The target is nitrogen regulatory protein P-II from Eubacteriales.

Target sequence: MKKLEIVIRNEKLEDLQKILYDCKANDIMISHIRGYDNKRGYKTIYRGAEYNVHLLPKIKVEIVVPSNVADVIIQKVLKEISTDNYDDGKIFIYNVEDVIIIRTSEHGEDAL

Starting antibody Fv, numbered sequentially along each chain: VH: EVQLQESGTELVKPGASVKISCKASGYTFTDYLMHWVKQRPEQGLEWIGYIRPKDGRTKYNEKFKVKATLTADQSSSTAYMQLNSLTSEDSAVYFCKRELSNLEDPDYWGQGTTLTVSS VL: DIELTQSPSSLSASLGGKVTITCKASQDRVYGMGWYQHKPGKGPRLLIHYVSYLMPGIPSRFRGSGSGRDYSFSISNLEGGDIATYYCLQSQRIDTFGGGTKLEIK

The predicted pose of the binder on its target:
């Protein structure tokens, strides 16, 4: 079992949701986060004033899937989410020892 | 059921252009990338590129970037490949194929379009 | 972009035997390594994708494996119907086919 933690630009959420739906991924957790980028901040204008923005809005999606499903999701994210820009995001990949349904005590892949 | 129906056999002269079609049915056309593949007996299989029908985004094999232009028409659920400045090297079978959805779905290919370029 | 070197370019083997085809990638890691069978007069048939996963309806005598840059495909218990050309495919940002391997069975 793998946990995927996928950090992407906000406008890519719909594309990522479709990938996860096609892979029959369940129990998706979505978080709105801020990423700090000390080197690649953007300039913006607000009420005529210019300032640098180093704290960038991102979407974090977390899901636990069988290892074979994880490989499919990774490949699809690499193909469909990438725009060849440095801010396309990252995939963090973790091994998951066990998953337990609180209500039933079902565990492992049966809990997914 | 998913089907990809390509245009029929084409016989064309050198220097001309041709536009090959791939009509999709049995699924939501805008949900999947559409790929094009060239097949020649001695050269094997070569990937040409894909188009994302949702917004027209394309990626090309660098070898084909000048030769081929990929487009899609959402209203007719049809992908197109235009080949320009045809030579005998462009004589081949051309397939469309849908991007694989997941491990449980089949790999869907069109029946192939035979293009013959001769004087 | 990932370049693929497929070996060998041709094979000859006996019925009931086993063959192995390799595909070396210019970069690691390749998540979308697949293996196609192509017979004259028919469209290509995907046998294995994502390195090691059998497509629906494909017998378990077909196997894929690999990691890093080195990927393998094998056919055990060869049958006459296995006479074909086989291609590796990498499918991540763009797609690339290997050069192909012609299999003959005696």
């Amino acid at each position: 079992m793998k946990k995927l933690e996928i950090v992407i630009r906000n406008e890519k959420l719909e594309d990522l949701q479709k990938i996860l739906y096609d892979c029959k991924a369940n129990d998706i957790m979505i978080s709105h986060i801020r990423g700090y980028d000390n080197k690649r901040g953007y300039k913006t204008i607000y009420r005529g004033a210019e300032y640098n923005v180093h704290l960038l809005p991102k979407i974090k999606v977390e899901i636990v899937v069988p290892s074979n499903v994880a490989d499919v999701i990774i490949q699809k994210v690499l193909k469909e989410i990438s725009t060849d820009n440095y801010d396309d995001g990252k995939i963090f990949i973790y091994n998951v020892e066990d998953v337990i349904i609180i209500r039933t005590s079902e565990h492992g892949e049966d809990a997914l | 059921e998913v089907q990809l129906q390509e245009s029929g056999t084409e016989l064309v002269k050198p220097g001309a252009s041709v536009k090959i079609s791939c009509k999709a049915s049995g699924y939501t056309f805008t949900d999947y990338l559409m790929h094009w593949v060239k097949q020649r007996p001695e050269q094997g299989l070569e990937w040409i590129g894909y188009i994302r029908p949702k917004d027209g985004r394309t990626k090309y094999n660098e070898k084909f970037k000048v030769k081929a232009t990929l487009t899609a028409d959402q209203s007719s659920s049809t992908a197109y490949m235009q080949l320009n400045s045809l030579t005998s090297e462009d004589s081949a079978v051309y397939f469309c194929k849908r991007e694989l959805s997941n491990l449980e779905d089949p790999d869907y290919w069109g029946q192939g379009t035979t293009l013959t370029v001769s004087s | 972009d990932i370049e693929l070197t497929q070996s060998p370019s041709s094979l000859s083997a006996s019925l009931g035997g086993k063959v192995t085809i390799t595909c070396k990638a210019s970069q690691d890691r390749v998540y979308g390594m697949g293996w196609y069978q192509h017979k004259p007069g028919k469209g290509p048939r995907l046998l294995i994708h994502y390195v090691s996963y059998l497509m629906p309806g494909i017998p378990s005598r077909f196997r894929g494996s690999g990691s890093g840059r080195d990927y393998s495909f094998s056919i055990s218990n060869l049958e006459g119907g296995d006479i074909a050309t086989y291609y590796c495919l990498q499918s991540q940002r763009i797609d690339t086919f290997g050069g192909g391997t012609k299999l003959e069975i005696k």

All structures and binding outcomes here come from prediction, and none has been measured.

The first mutant changes light-chain Tyr50 to Gln and Tyr53 to Thr, both in CDR-L2. Judged against the starting template, its predicted hold is neither firmer nor looser. Gln50 keeps the contact with target Val72 and the hydrogen bond to Gln75, though it no longer packs against Gln75. Thr53 lets go of target Asn68, suggesting that this contact is dispensable.

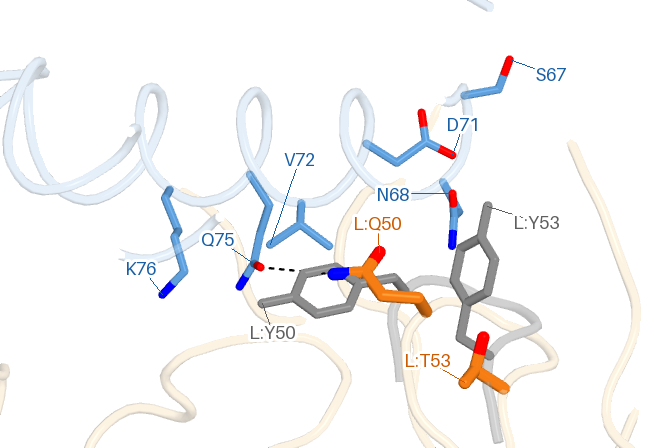
Light-chain Tyr50 to Gln and Tyr53 to Thr near target Asn68, Val72 and Gln75, with old side chains gray, new ones orange and target residues blue. These views use one predicted model apiece and draw its polar contacts as dashes; the text counts only contacts that most of the models share.

Light-chain Ser91 to Glu, in CDR-L3, is predicted to make a poorer binder. Serine hydrogen-bonds to target Lys79 and, through its backbone, to Gln75. Glutamate only grazes both, and heavy-chain contacts shift as well. Despite the attraction of a nearby lysine, the longer side chain probably fits badly.

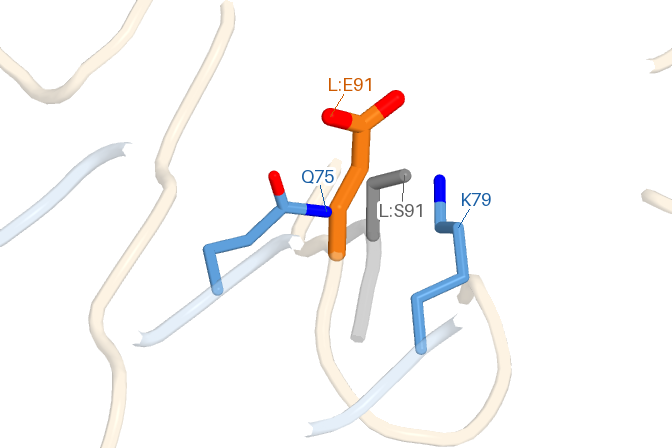
Light-chain Ser91 to Glu, with target Gln75 and Lys79.

After light-chain Arg93 to Leu, computed binding is about unchanged. A salt bridge with target Asp84 gives way to packing against Leu78, so hydrophobic contact may make up for the lost charge pair.

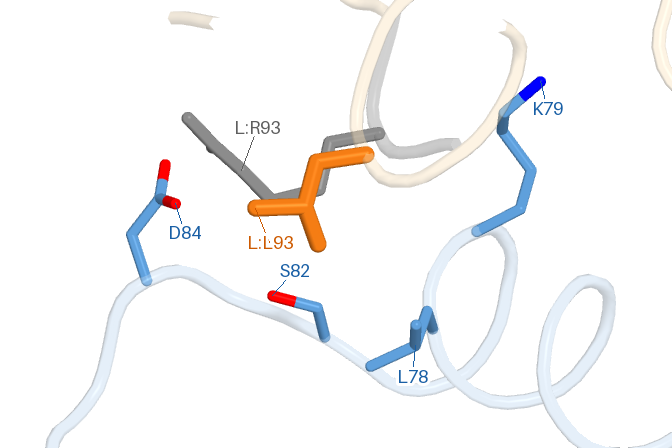
Light-chain Arg93 to Leu, with target Leu78 and Asp84.

With light-chain Arg29 to Lys, in CDR-L1, the binder is expected to stick much as before. Arginine only brushes target Asp71 and lysine makes no lasting contact, so little seems to be at stake.

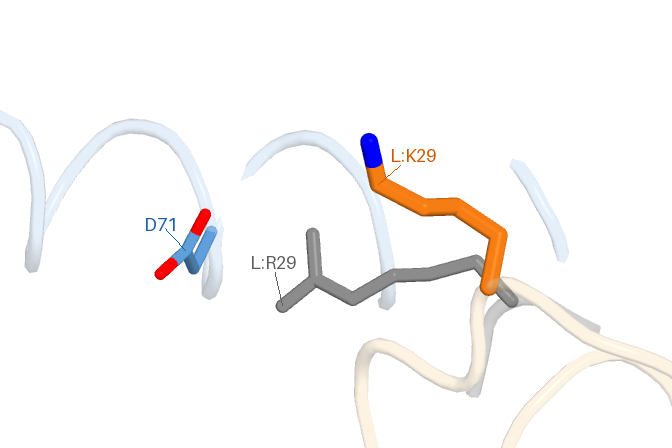
Light-chain Arg29 to Lys, with target Asp71.

The next mutant pairs heavy-chain Lys59 to Asp with light-chain Tyr31 to Asn. Predicted affinity falls sharply. Asp59 loses the salt bridge to target Asp84, while the small, polar Asn31 scarcely reaches the helix where tyrosine lay against Asp71, Ile74 and Gln75. Either loss could be responsible, or both.

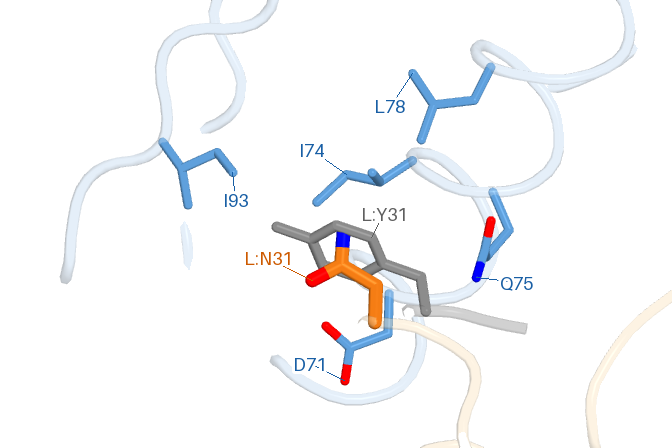
Light-chain Tyr31 to Asn, with target Asp71, Ile74 and Gln75.

Light-chain Tyr53 to Lys leaves the modelled grip about level with the template's. Tyrosine's packing against target Asn68 and its hydrogen bond to that residue's backbone both disappear, again at no evident cost.

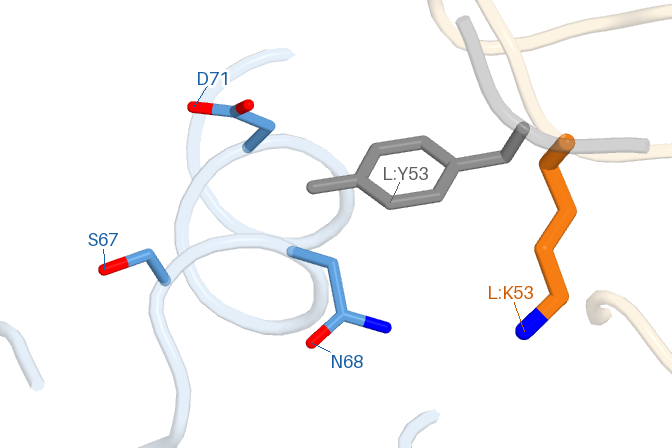
Light-chain Tyr53 to Lys, with target Asn68 and Asp71.

Heavy-chain Ser101 to Leu, in CDR-H3, is predicted to give a better binder. A backbone hydrogen bond to target Lys76 is replaced by packing against Asp22. Nearby, heavy-chain Glu99 gains a salt bridge with Lys76 and loses its unfavorable approach to target Glu80, which heavy-chain Leu33 now touches. The benefit may come from both the added packing and the better pairing of charges. This mutant becomes the template.

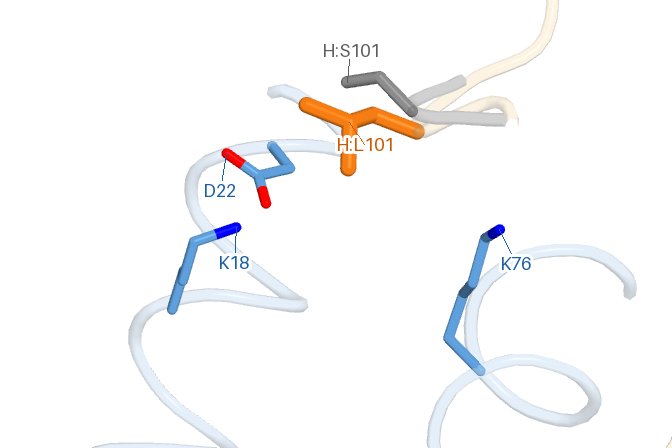
Heavy-chain Ser101 to Leu, with target Lys18, Asp22 and Lys76.

Following heavy-chain Met34 to Leu, in CDR-H1, computed binding stays about the same. Neither residue makes steady contact with the target, and small contact shifts elsewhere seem to matter little.

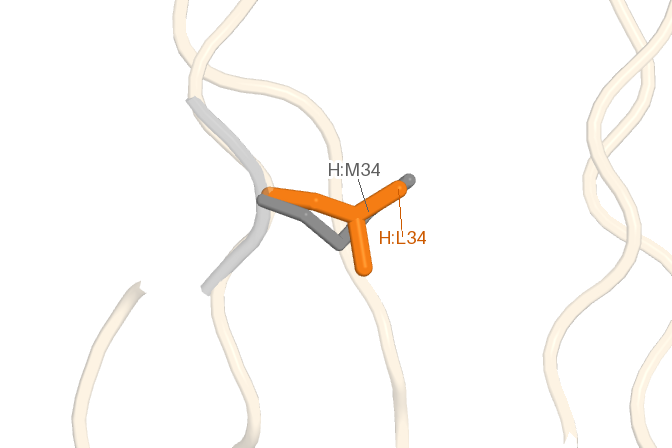
Heavy-chain Met34 to Leu, with no target residue close enough to show.

Heavy-chain Leu33 to Phe together with heavy-chain Leu103 to Phe is expected to make the binder stick far less tightly. Phe33 keeps target Glu80 but loses Lys79, while Phe103 meets Asn68 and Val72 just as leucine does. The contacts alone hardly explain so large a drop. One or both rings may be too bulky.

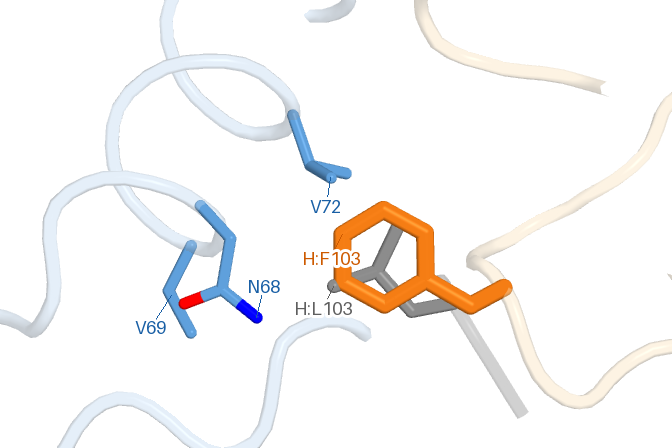
Heavy-chain Leu103 to Phe, with target Asn68, Val69 and Val72.

Light-chain Arg29 to Lys returns, now on the Leu101 template. Predicted affinity is maintained. Once more, only a glancing contact with target Asp71 is given up at this position.

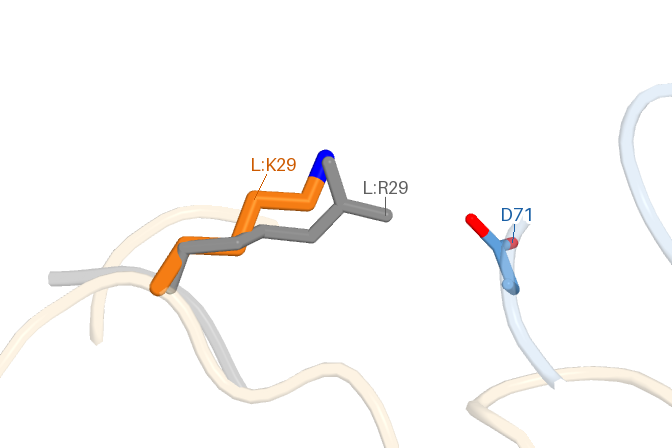
Light-chain Arg29 to Lys, beside target Asp71.

With heavy-chain Leu100 to Gln and Leu101 to Ile, the modelled hold is no firmer or looser than the template's. Position 100 bonds to target Lys76 through its backbone, which glutamine can do equally well. Isoleucine, another branched hydrophobic residue, preserves the packing against target Asp22.

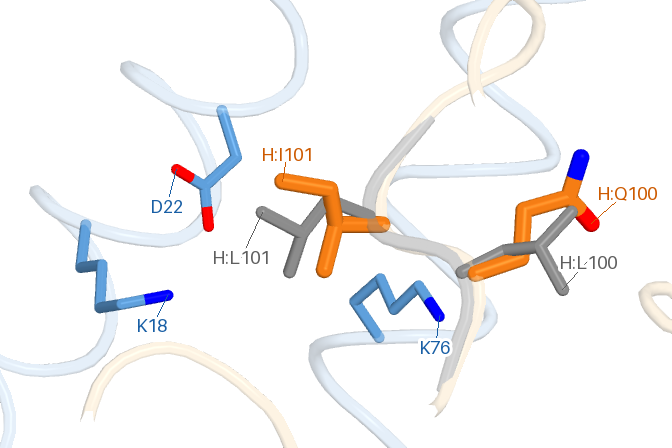
Heavy-chain Leu100 to Gln and Leu101 to Ile, with target Asp22 and Lys76.

Heavy-chain Leu101 to Tyr is predicted to leave a poorer binder. Tyrosine still meets target Asp22, adds packing against Lys76 and Glu80, and hydrogen-bonds to Glu80. However, neighboring heavy-chain Asn102 loses its hydrogen bond to the Asp22 backbone. The ring may be displacing the loop, a reminder that extra contacts need not mean a better fit.

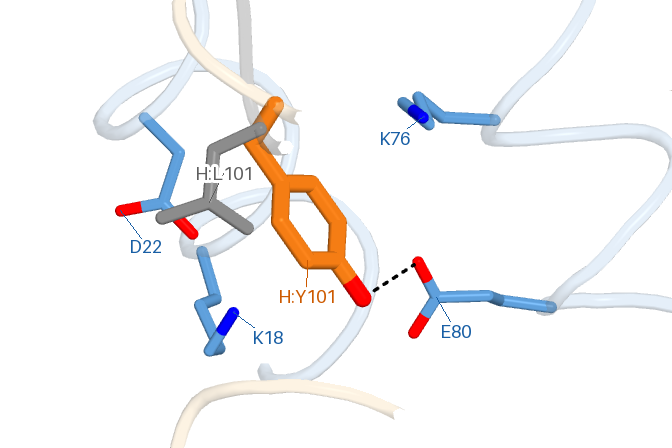
Heavy-chain Leu101 to Tyr, with target Asp22, Lys76 and Glu80.

After light-chain Tyr31 to Trp, computed binding is greatly reduced. Tyrosine rests on target Asp71 and Ile74, but the tryptophan mutant cannot be placed with confidence, so its contacts are unknown. Together with the earlier asparagine mutant, this hints that the site suits something close to tyrosine in size and shape.

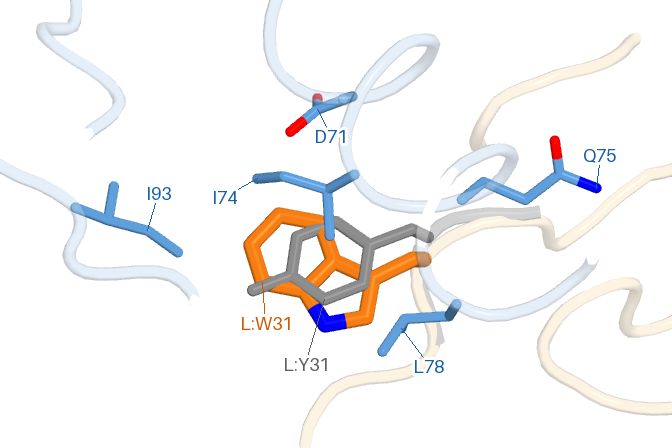
Light-chain Tyr31 to Trp, with target Asp71, Ile74 and Gln75.

Combining heavy-chain Leu100 to Pro with light-chain Tyr53 to Asn is expected to make the binder stick more tightly. Proline keeps the backbone hydrogen bond to target Lys76 and may stiffen CDR-H3. Asn53 hydrogen-bonds to target Asn68, where tyrosine has no steady contact in the current template. Heavy-chain Arg57 also gains a salt bridge with target Asp15. Neither edit is tested alone, so the credit belongs to the pair, and both are carried into the new template.

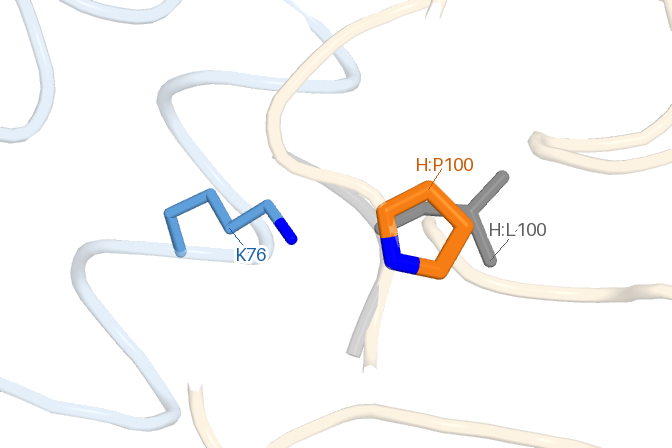
Heavy-chain Leu100 to Pro, with target Lys76.

The next mutant makes two light-chain edits, Tyr50 to Ile and Ser91 to Arg. Predicted affinity worsens. Isoleucine packs against target Asn68, Asp71 and Val72 but cannot supply tyrosine's hydrogen bond to Gln75. Arg91 keeps the backbone bond to Gln75, yet loses serine's side-chain bonds to Gln75 and Lys79. The heavy-chain Arg57 bridge to target Asp15 also goes. The thinner polar network is a plausible cause, though the edits cannot be separated.

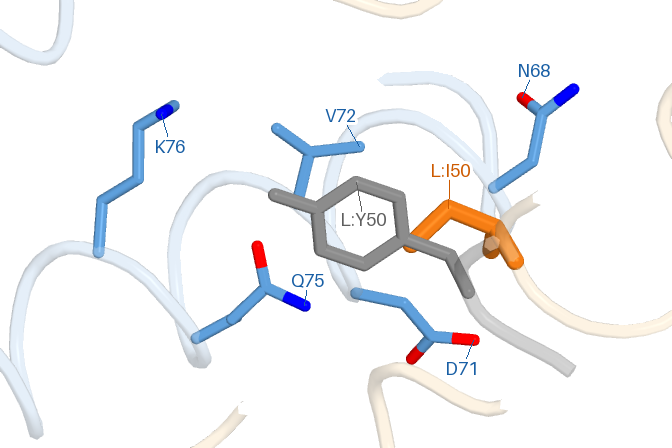
Light-chain Tyr50 to Ile, with target Asp71, Val72 and Gln75.

Light-chain Met33 to Phe plus light-chain Met55 to Gln gives a modelled hold much like the template's. Neither position steadily contacts the target, before or after. Heavy-chain Arg57 again loses its bridge to target Asp15, which suggests that this pairing is not essential.

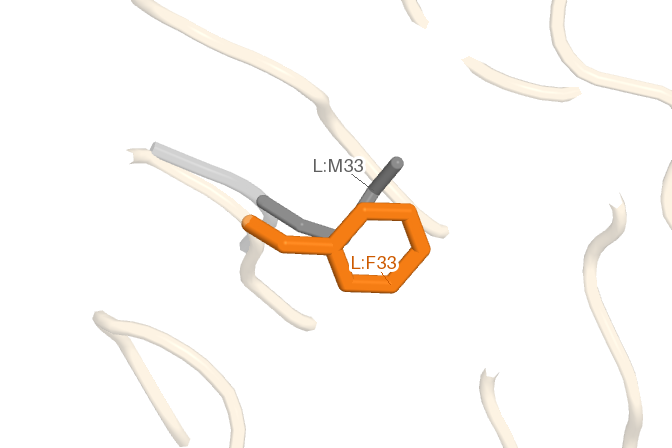
Light-chain Met33 to Phe, with no target residue close enough to show.

The best design overall carries heavy-chain Leu100 to Pro, heavy-chain Ser101 to Leu and light-chain Tyr53 to Asn. It is predicted to bind far better than the starting antibody, with a confidently modelled interface.

Its sequence is: VH: EVQLQESGTELVKPGASVKISCKASGYTFTDYLMHWVKQRPEQGLEWIGYIRPKDGRTKYNEKFKVKATLTADQSSSTAYMQLNSLTSEDSAVYFCKREPLNLEDPDYWGQGTTLTVSS VL: DIELTQSPSSLSASLGGKVTITCKASQDRVYGMGWYQHKPGKGPRLLIHYVSNLMPGIPSRFRGSGSGRDYSFSISNLEGGDIATYYCLQSQRIDTFGGGTKLEIK

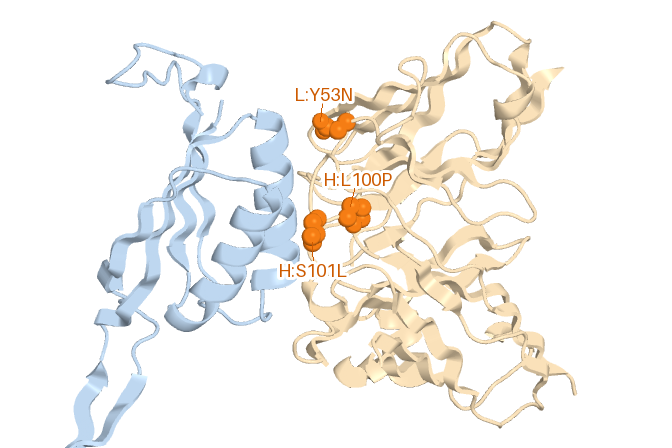
The whole final complex, with the target pale blue, the binder pale orange and side chains that differ from the start as orange spheres.

The predictions favor a binder that covers the target helix from Asn68 to Glu80 and answers its polar side chains. Target Gln75 takes hydrogen bonds from light-chain Tyr50 and from the small Ser91, which also reaches Lys79. Acidic partners suit the target lysines: heavy-chain Glu99 pairs with Lys76 and Lys79, and light-chain Asp95 with Lys79. Target Ile74 is covered by light-chain Tyr31, and Val72 by heavy-chain Leu103. On the adjacent helix, target Asp15 meets the basic heavy-chain Arg52 and Lys54, although these go unedited.

In heavy-chain CDR-H3, the predictions favor a medium-sized aliphatic residue at 101 against target Asp22, with Asn102 still bonded to that residue's backbone. Proline at 100 is favored in combination with light-chain Asn53. Light-chain positions 29, 53 and 93 tolerate the substitutions tried.

The changes to avoid, by these predictions, are tryptophan at light-chain 31, tyrosine at heavy-chain 101 and glutamate at light-chain 91. Three pairs also fare badly: phenylalanines at heavy-chain 33 and 103, heavy-chain Asp59 with light-chain Asn31, and light-chain Ile50 with Arg91. This surface appears to reward a close fit that preserves its hydrogen bonds more than it rewards added bulk.